Researcher: An isoleucine in a loop near the end of the target touches both chains of this antibody Fv. The target is the outer membrane protein assembly factor BamE, from Pasteurellaceae.

Its sequence is: MNKFVVTQLSILTLVGCASSGTYVNSSLLAPGMTKQEVISVLGKLPDKKEARGKKERYDYANVEICFDENGKLYEASAICSI

The starting design is: VH: QVQLVQSGAEVKKPGSSVKVSCKASGGSFSSSRLLISWVRQAPGQGLEWMGGIRVNKDSTNYAQKFQGRVTITADESTSTAYMELSSLRSEDTAVYYCARRDLDTEEYVWGQGTTVTVSS VL: DIQMTQSPSSVSTSVGDRVTITCRASQDIYDKLAWYQQKPGKAPKLLIYDADNLESGVPSRFSGSGSGTDFTLTISTLQPEDFATYYCQQGYSFPLTFGGGTKVDIK

In silico complex, binder last:
Amino acid sequence: MNKFVVTQLSILTLVGCASSGTYVNSSLLAPGMTKQEVISVLGKLPDKKEARGKKERYDYANVEICFDENGKLYEASAICSI
Amino acid sequence: QVQLVQSGAEVKKPGSSVKVSCKASGGSFSSSRLLISWVRQAPGQGLEWMGGIRVNKDSTNYAQKFQGRVTITADESTSTAYMELSSLRSEDTAVYYCARRDLDTEEYVWGQGTTVTVSS
Amino acid sequence: DIQMTQSPSSVSTSVGDRVTITCRASQDIYDKLAWYQQKPGKAPKLLIYDADNLESGVPSRFSGSGSGTDFTLTISTLQPEDFATYYCQQGYSFPLTFGGGTKVDIK
Repeated sequence: MNKFVVTQLSILTLVGCASSGTYVNSSLLAPGMTKQEVISVLGKLPDKKEARGKKERYDYANVEICFDENGKLYEASAICSI
Repeated sequence: QVQLVQSGAEVKKPGSSVKVSCKASGGSFSSSRLLISWVRQAPGQGLEWMGGIRVNKDSTNYAQKFQGRVTITADESTSTAYMELSSLRSEDTAVYYCARRDLDTEEYVWGQGTTVTVSS
Repeated sequence: DIQMTQSPSSVSTSVGDRVTITCRASQDIYDKLAWYQQKPGKAPKLLIYDADNLESGVPSRFSGSGSGTDFTLTISTLQPEDFATYYCQQGYSFPLTFGGGTKVDIK
């Protein structure tokens, strides 16, 4: 928490949150949401998108969101599989 | 059957660091969908998740309590994960476990635990 | 962080009894909850994953139920080897937090 605990000035106050990456509040996600609805609800773009065939996963620091072949959310959890 | 074998017990002084290893045998780190977690348990207390590493993504997550003091790494060539905890205090006296979850098989395996005692 | 509140903290019971342990999450975690058993001096052992899926090799007297925020582990007919401490853990969002544990002791 402390900004600029000074060691290298950068270690603990590392810019960022606990892990690098974007943290989101995933409590409003639900099965069947489209990719656009997910972005709208979260208000933030994913750090990374991964595709496997027509399936896609959006990666955030605290949660992954997996979409089926029709672009519909079927799982959101710390780790999900496409 | 994958087994996780951890390094031996450690006795440390306050202010020092400890690095615990966790080696997979009878299986591998080659699965693309592994999470290796580190969990500790102080004497008489519950389980406390410290952090984890996604081996295939080279990505780590740490509980806020340990952010800045813990470093988790993995070496795929030796099938070994490591947890290093720095600036040790007496409150860090605990058994440290590694745990491996395979997302494809839902296989969950724990190491035997490594006792770390921090005393002056 | 998602807080996991486990109750009761302990229970004294007898072989043959039905034991029910609950776990509450501070937010919706869907079915992303695991239950573990731990005996003194041993590593935890997975019993249930994704709320209600019995891990391979775990006796059928163990069952899990719930979704959302309220979850239950049930031991239908307690056996002598079931005296242990039980923990829940959510897998929905990092950090992957544990409940405080429930110690099941012989009466």

How do they meet?

Modeller: That isoleucine, Ile79, lies against heavy Leu35, Arg54 and Leu103 and light Phe94. Nearby, target Glu64 pairs with heavy Arg54 and Lys57. Numbering is sequential along each chain, and residues not marked heavy or light belong to the target. Every structure and effect on binding here comes from computation rather than experiment.

Researcher: With light Y92A, in CDR-L3, is binding tightened or loosened?

Modeller: Greatly tightened, by the look of the prediction. Alanine keeps the backbone hydrogen bond to Ala78 but gives up the tyrosine's bonds to Ser26 and its packing against Ser26, Ala76 and Ser77. The binder repositions: heavy Arg33 gains a salt bridge to Glu64, and several like-charge encounters disappear. Removing the ring may allow a better overall fit. This substitution carries forward.

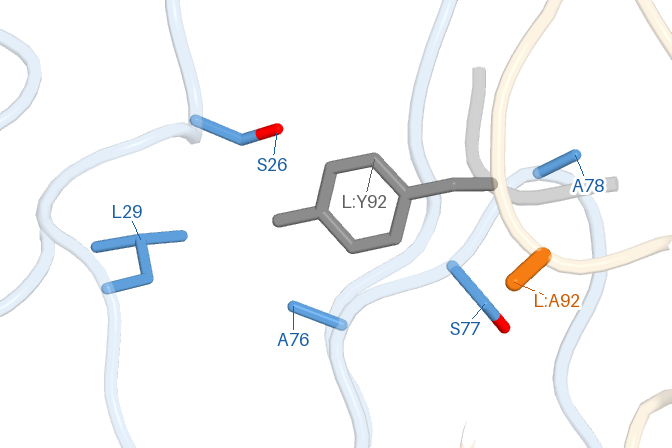
Light Y92A is shown with the old side chain gray, the new one orange, and target Ser26, Ala76, Ser77 and Ala78 blue. These views use one predicted model apiece and draw its polar contacts as dashes; the description keeps to bonds found in a majority of the models.

Researcher: How would you characterise the impact of heavy R54F with light S93T on the bound state?

Modeller: Its predicted stability is essentially unaltered. In CDR-H2, phenylalanine loses the arginine's salt bridge to Glu64 but still rests against Ile79, suggesting that the charge is dispensable. Light Ser93 only grazes Ala78, and threonine makes no lasting contact. Neither is kept.

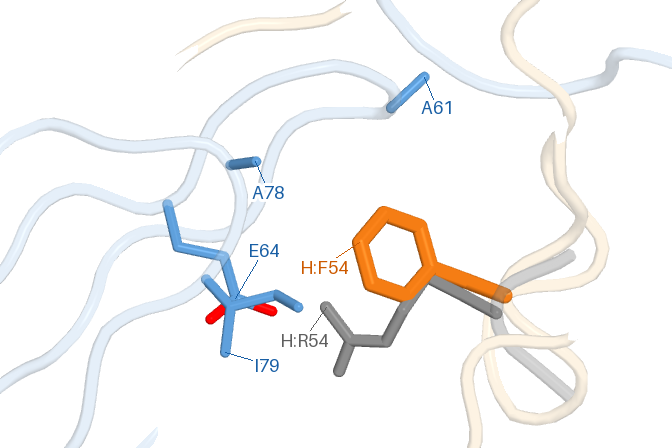
Heavy R54F is shown with target Ala61, Glu64, Ala78 and Ile79.

Researcher: Could heavy L103Y with light F94N give the binder a tighter hold?

Modeller: No, a much looser hold is predicted. The tyrosine in CDR-H3 meets Ile79 as leucine does, but asparagine loses light Phe94's packing against Asn62 and Ala78, and the binder moves. Losing that ring is a plausible cause, though this round cannot separate the substitutions.

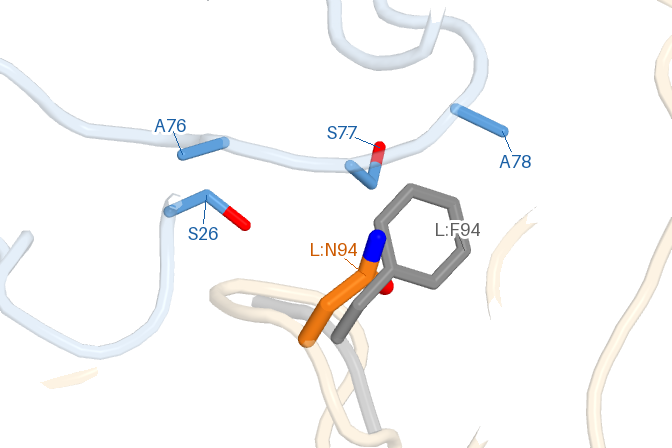
Light F94N is shown near target Ser26, Ala76, Ser77 and Ala78, with the old binder laid onto the new pose.

Researcher: Imagine the best design so far with only heavy L35R and light F94Y added. How would its affinity compare?

Modeller: Its expected affinity is far lower. Tyrosine preserves the packing against Asn62 and Ala78. The arginine in CDR-H1 still touches Ile79 and pairs with Glu64, but sits near target Arg57, while heavy Arg33 loses its own bridge to Glu64. Crowded positive charge may be the trouble.

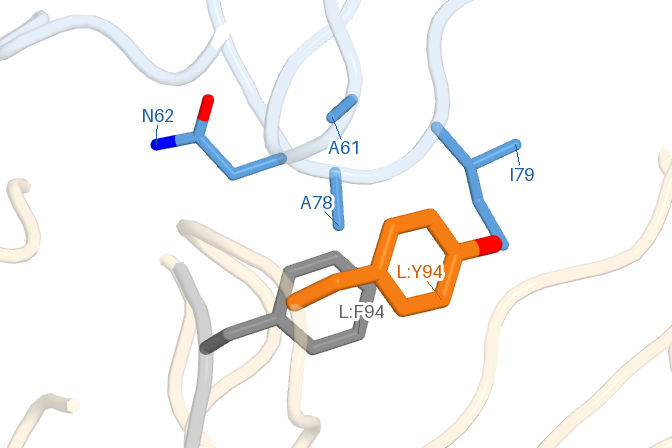
Light F94Y is shown with target Ala61, Asn62, Ala78 and Ile79.

Researcher: Consider heavy S59T with heavy N61V, both in CDR-H2. Do they raise, lower or preserve binding?

Modeller: They lower predicted binding sharply. Heavy Ser59 and Asn61 both hydrogen-bond to the backbone of target Ala61. In the shifted complex, threonine has no stable contact and valine only brushes Tyr23 and Ala61. Those lost bonds may matter, but neither substitution is isolated.

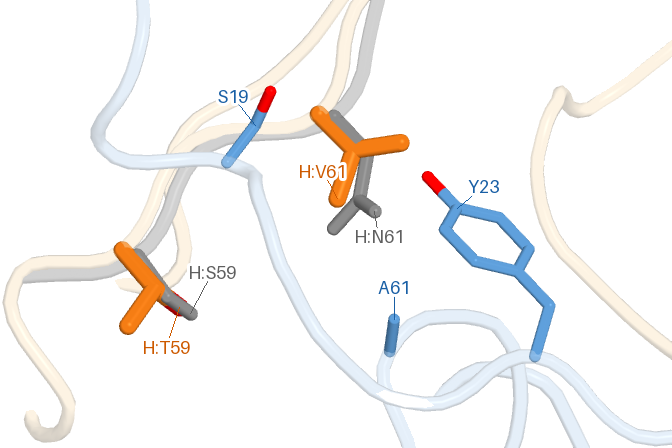
Heavy S59T and N61V are shown near target Ser19, Tyr23 and Ala61, with the old binder laid onto the new pose.

Researcher: Evaluate heavy N61D alone: better binder, worse or equivalent?

Modeller: A far worse binder, as modelled. Aspartate loses both the bond to target Ala61 and the packing against Asn62, and neighbouring CDR-H2 contacts go as the binder shifts. It resembles asparagine in size but is charged and lacks the amide's hydrogen-bond donor, which may explain the loss.

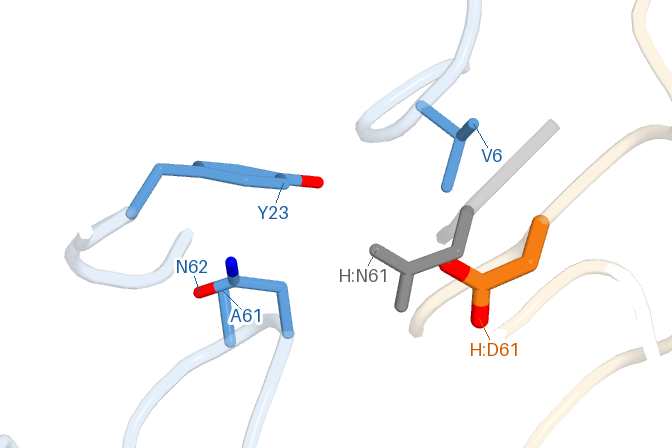
Heavy N61D is shown with target Tyr23, Ala61 and Asn62.

Researcher: With heavy D58T and light A92L, is binding tightened or loosened?

Modeller: Loosened considerably, the prediction suggests. Threonine loses heavy Asp58's hydrogen bonds from CDR-H2 to Ser20. Leucine retains the backbone bond to Ala78, yet the binder moves and heavy Arg33 parts from Glu64. Renewed bulk at light position 92 may undo the earlier gain, although either substitution could be responsible.

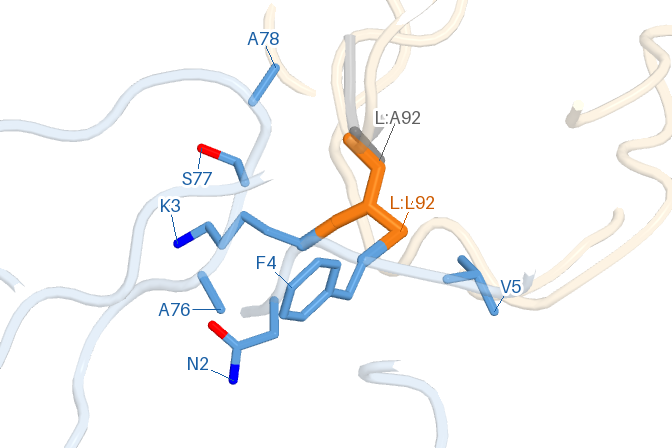
Light A92L is shown near target Phe4, Ala76, Ser77 and Ala78, with the old binder laid onto the new pose.

Researcher: What do heavy R54I and heavy L103I together do to the bound state?

Modeller: They are predicted to stabilise it. Both isoleucines lie against Ile79, as their predecessors do, and heavy position 54 gives up its salt bridge to Glu64. Branched nonpolar side chains may fit Ile79 more snugly, though the contacts alone don't explain the gain or assign the credit. Both join light Y92A in the best design so far.

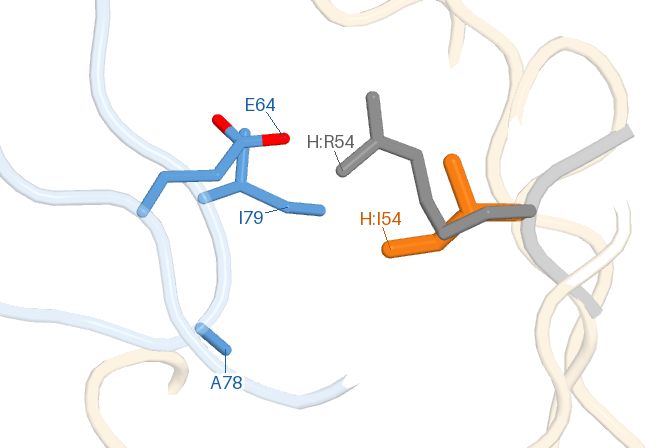
Heavy R54I is shown with target Glu64, Ala78 and Ile79.

Researcher: Could heavy K57S with heavy D58S tighten that design's hold?

Modeller: No, the computed hold stays similar, so neither is kept. The serines lose the lysine's links to Tyr60 and Glu64 and the aspartate's to Ser20. As the binder resettles, heavy Asp104 bonds to Ser81 and light Tyr30 to the backbone of Ser26 and Leu29, perhaps compensating.

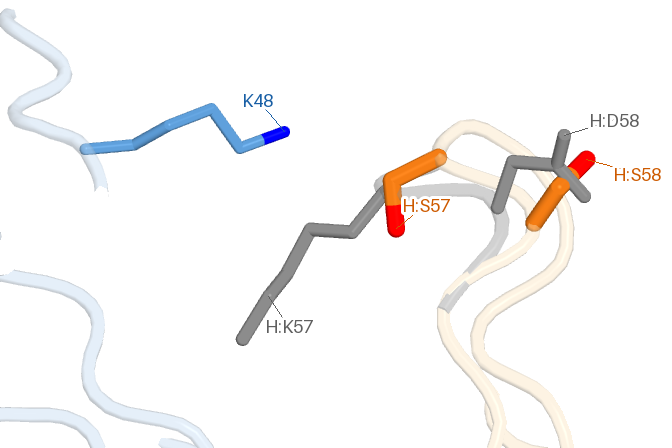
Heavy K57S and D58S are shown with target Lys48, with the old binder laid onto the new pose.

Researcher: Suppose the only difference from the best design so far is light S93N. How does affinity compare?

Modeller: Predicted affinity is roughly unchanged. Serine and asparagine both just skim Ala78, so there seems little to gain or lose. Serine stays.

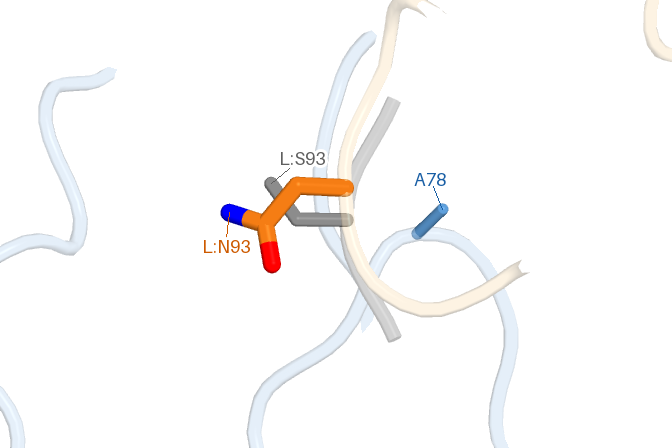
Light S93N is shown with target Ala78.

Researcher: Consider light Y30K with light S93I. Is binding raised, lowered or preserved?

Modeller: Lowered a great deal, in the prediction. Light Tyr30, in CDR-L1, lies against Glu75 and Ala76 and bonds to the Ala76 backbone; lysine touches Tyr74 instead. Isoleucine acquires packing against target Leu29, Ala30, Pro31 and Ala76, but the binder shifts and heavy Asn61 loses its bond to target Ala61. The new contacts apparently fail to repay the old.

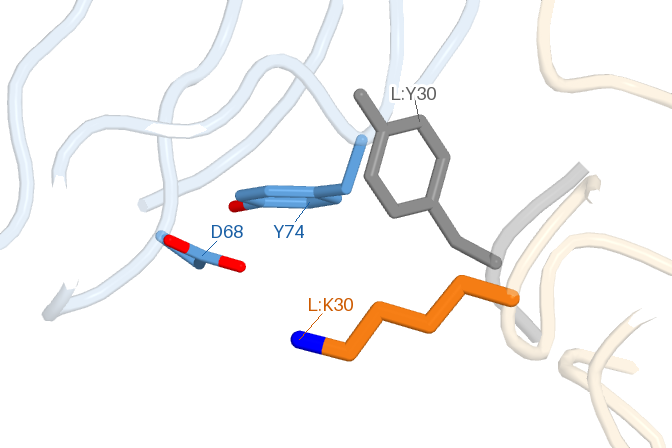
Light Y30K is shown near target Asp68 and Tyr74, with the old binder laid onto the new pose.

Researcher: Evaluate light S93D with light F94Y: better, worse or equivalent?

Modeller: About equivalent, as computed, and neither is kept. Aspartate remains at the fringe of Ala78, while tyrosine covers Asn62 and Ala78 as phenylalanine does. That tolerance points toward heavy L35R as the problem in the earlier round with light F94Y, although the background differs.

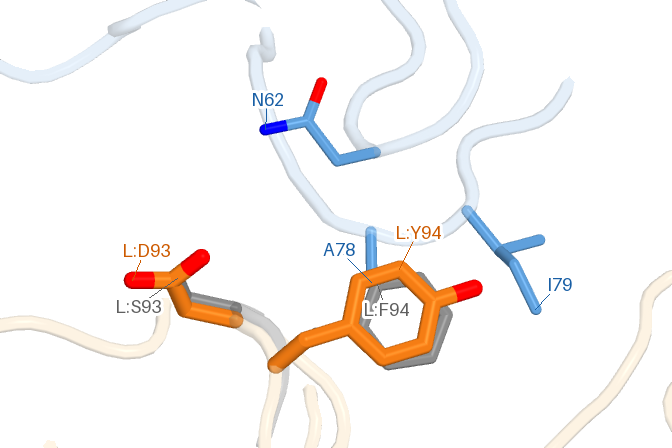
Light F94Y and S93D are shown with target Asn62, Ala78 and Ile79.

Researcher: With light F94W, is binding tightened or loosened?

Modeller: Loosened, going by the prediction. Tryptophan keeps the old packing, reaches Ile79 and bonds to the Asn62 backbone. However, heavy Asn61 loses its packing against Asn62, and heavy Asp58 its backbone bond to Ser20. The larger ring may disturb the neighbouring heavy chain contacts.

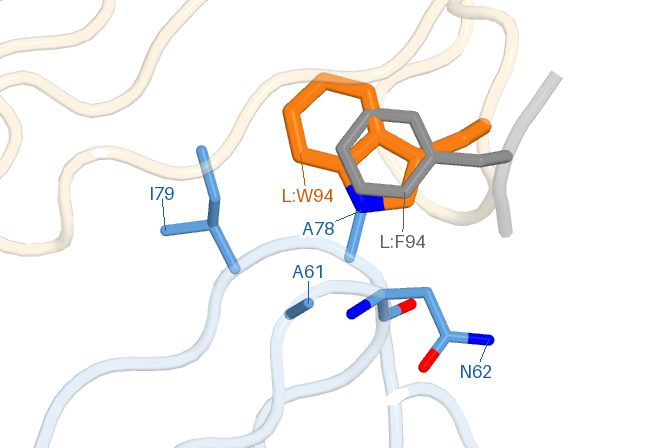
Light F94W is shown with target Ala61, Asn62, Ala78 and Ile79.

Researcher: How does heavy N61M affect the bound state?

Modeller: The modelled bound state is destabilised. Methionine lies against Tyr23 and Asn62 but lacks the hydrogen bond to target Ala61, and heavy Ile54 comes away from Ile79. As with aspartate, the missing donor is a likely reason.

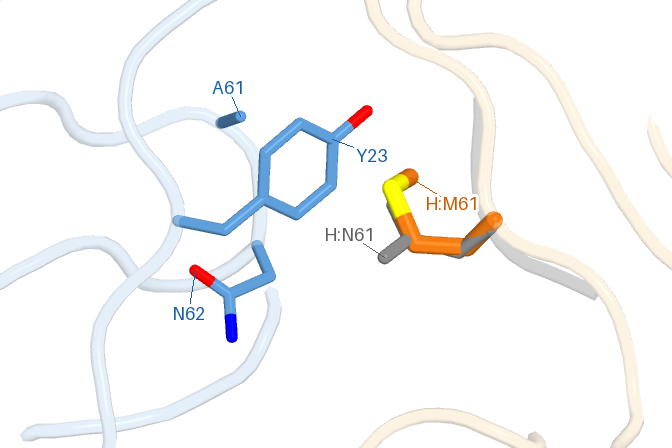
Heavy N61M is shown near target Tyr23, Ala61 and Asn62, with the old binder laid onto the new pose.

Researcher: Could heavy N61L with light Y30I give a tighter hold?

Modeller: No, a looser hold is expected. Leucine meets Tyr23 in place of target Ala61 and Asn62. Isoleucine hardly reaches Leu29 and Ala76, losing the tyrosine's packing and hydrogen bond, and the binder shifts. Each substitution removes a bond to the target backbone, so both may contribute.

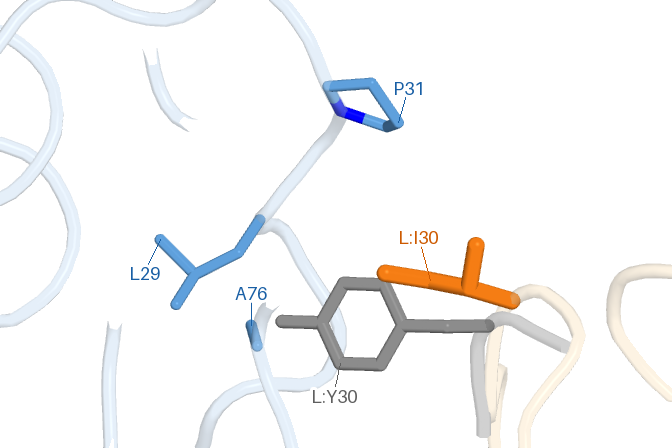
Light Y30I is shown near target Leu29, Pro31 and Ala76, with the old binder laid onto the new pose.

Researcher: Which design comes out best overall?

Modeller: The one carrying light Y92A, heavy R54I and heavy L103I. It is predicted to bind far better than the start, and its interface is modelled with confidence.

Its sequence is: VH: QVQLVQSGAEVKKPGSSVKVSCKASGGSFSSSRLLISWVRQAPGQGLEWMGGIIVNKDSTNYAQKFQGRVTITADESTSTAYMELSSLRSEDTAVYYCARRDIDTEEYVWGQGTTVTVSS VL: DIQMTQSPSSVSTSVGDRVTITCRASQDIYDKLAWYQQKPGKAPKLLIYDADNLESGVPSRFSGSGSGTDFTLTISTLQPEDFATYYCQQGASFPLTFGGGTKVDIK

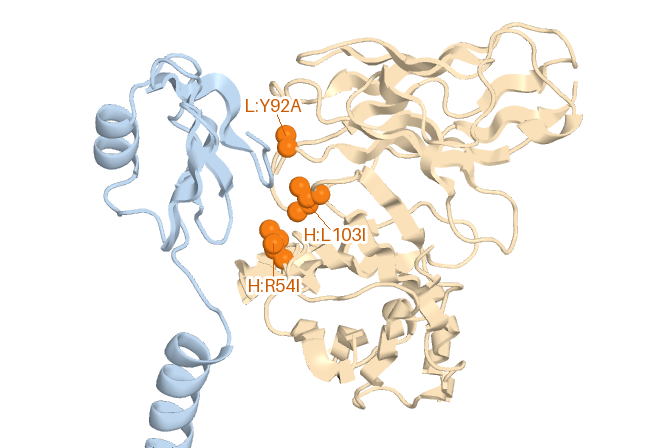
The whole final complex is shown with the target pale blue, the binder pale orange and the side chains that differ from the start as orange spheres.

Researcher: What does this target want from a binder?

Modeller: The predictions favor nonpolar side chains around Ile79: leucine at heavy 35 and isoleucines at heavy 54 and 103, the latter supported only as a pair. They favor a small residue at light 92, whose backbone bonds to Ala78, and phenylalanine or probably tyrosine at light 94, against Asn62 and Ala78. At heavy 61 they favor asparagine, bonded to the backbone of target Ala61; every design replacing it fares worse. Light Tyr30 looks worth keeping too, though that evidence comes from paired substitutions.

Around this core, heavy Arg33 pairs with Glu64 and light Lys32 with Glu75. Heavy 57 and 58 tolerate serines together, and light 93 accepts small polar side chains. The predictions argue against tyrosine at light 92 and tryptophan at light 94 and, less certainly, against losing the ring at light 94 or adding positive charge at heavy 35, near target Arg57.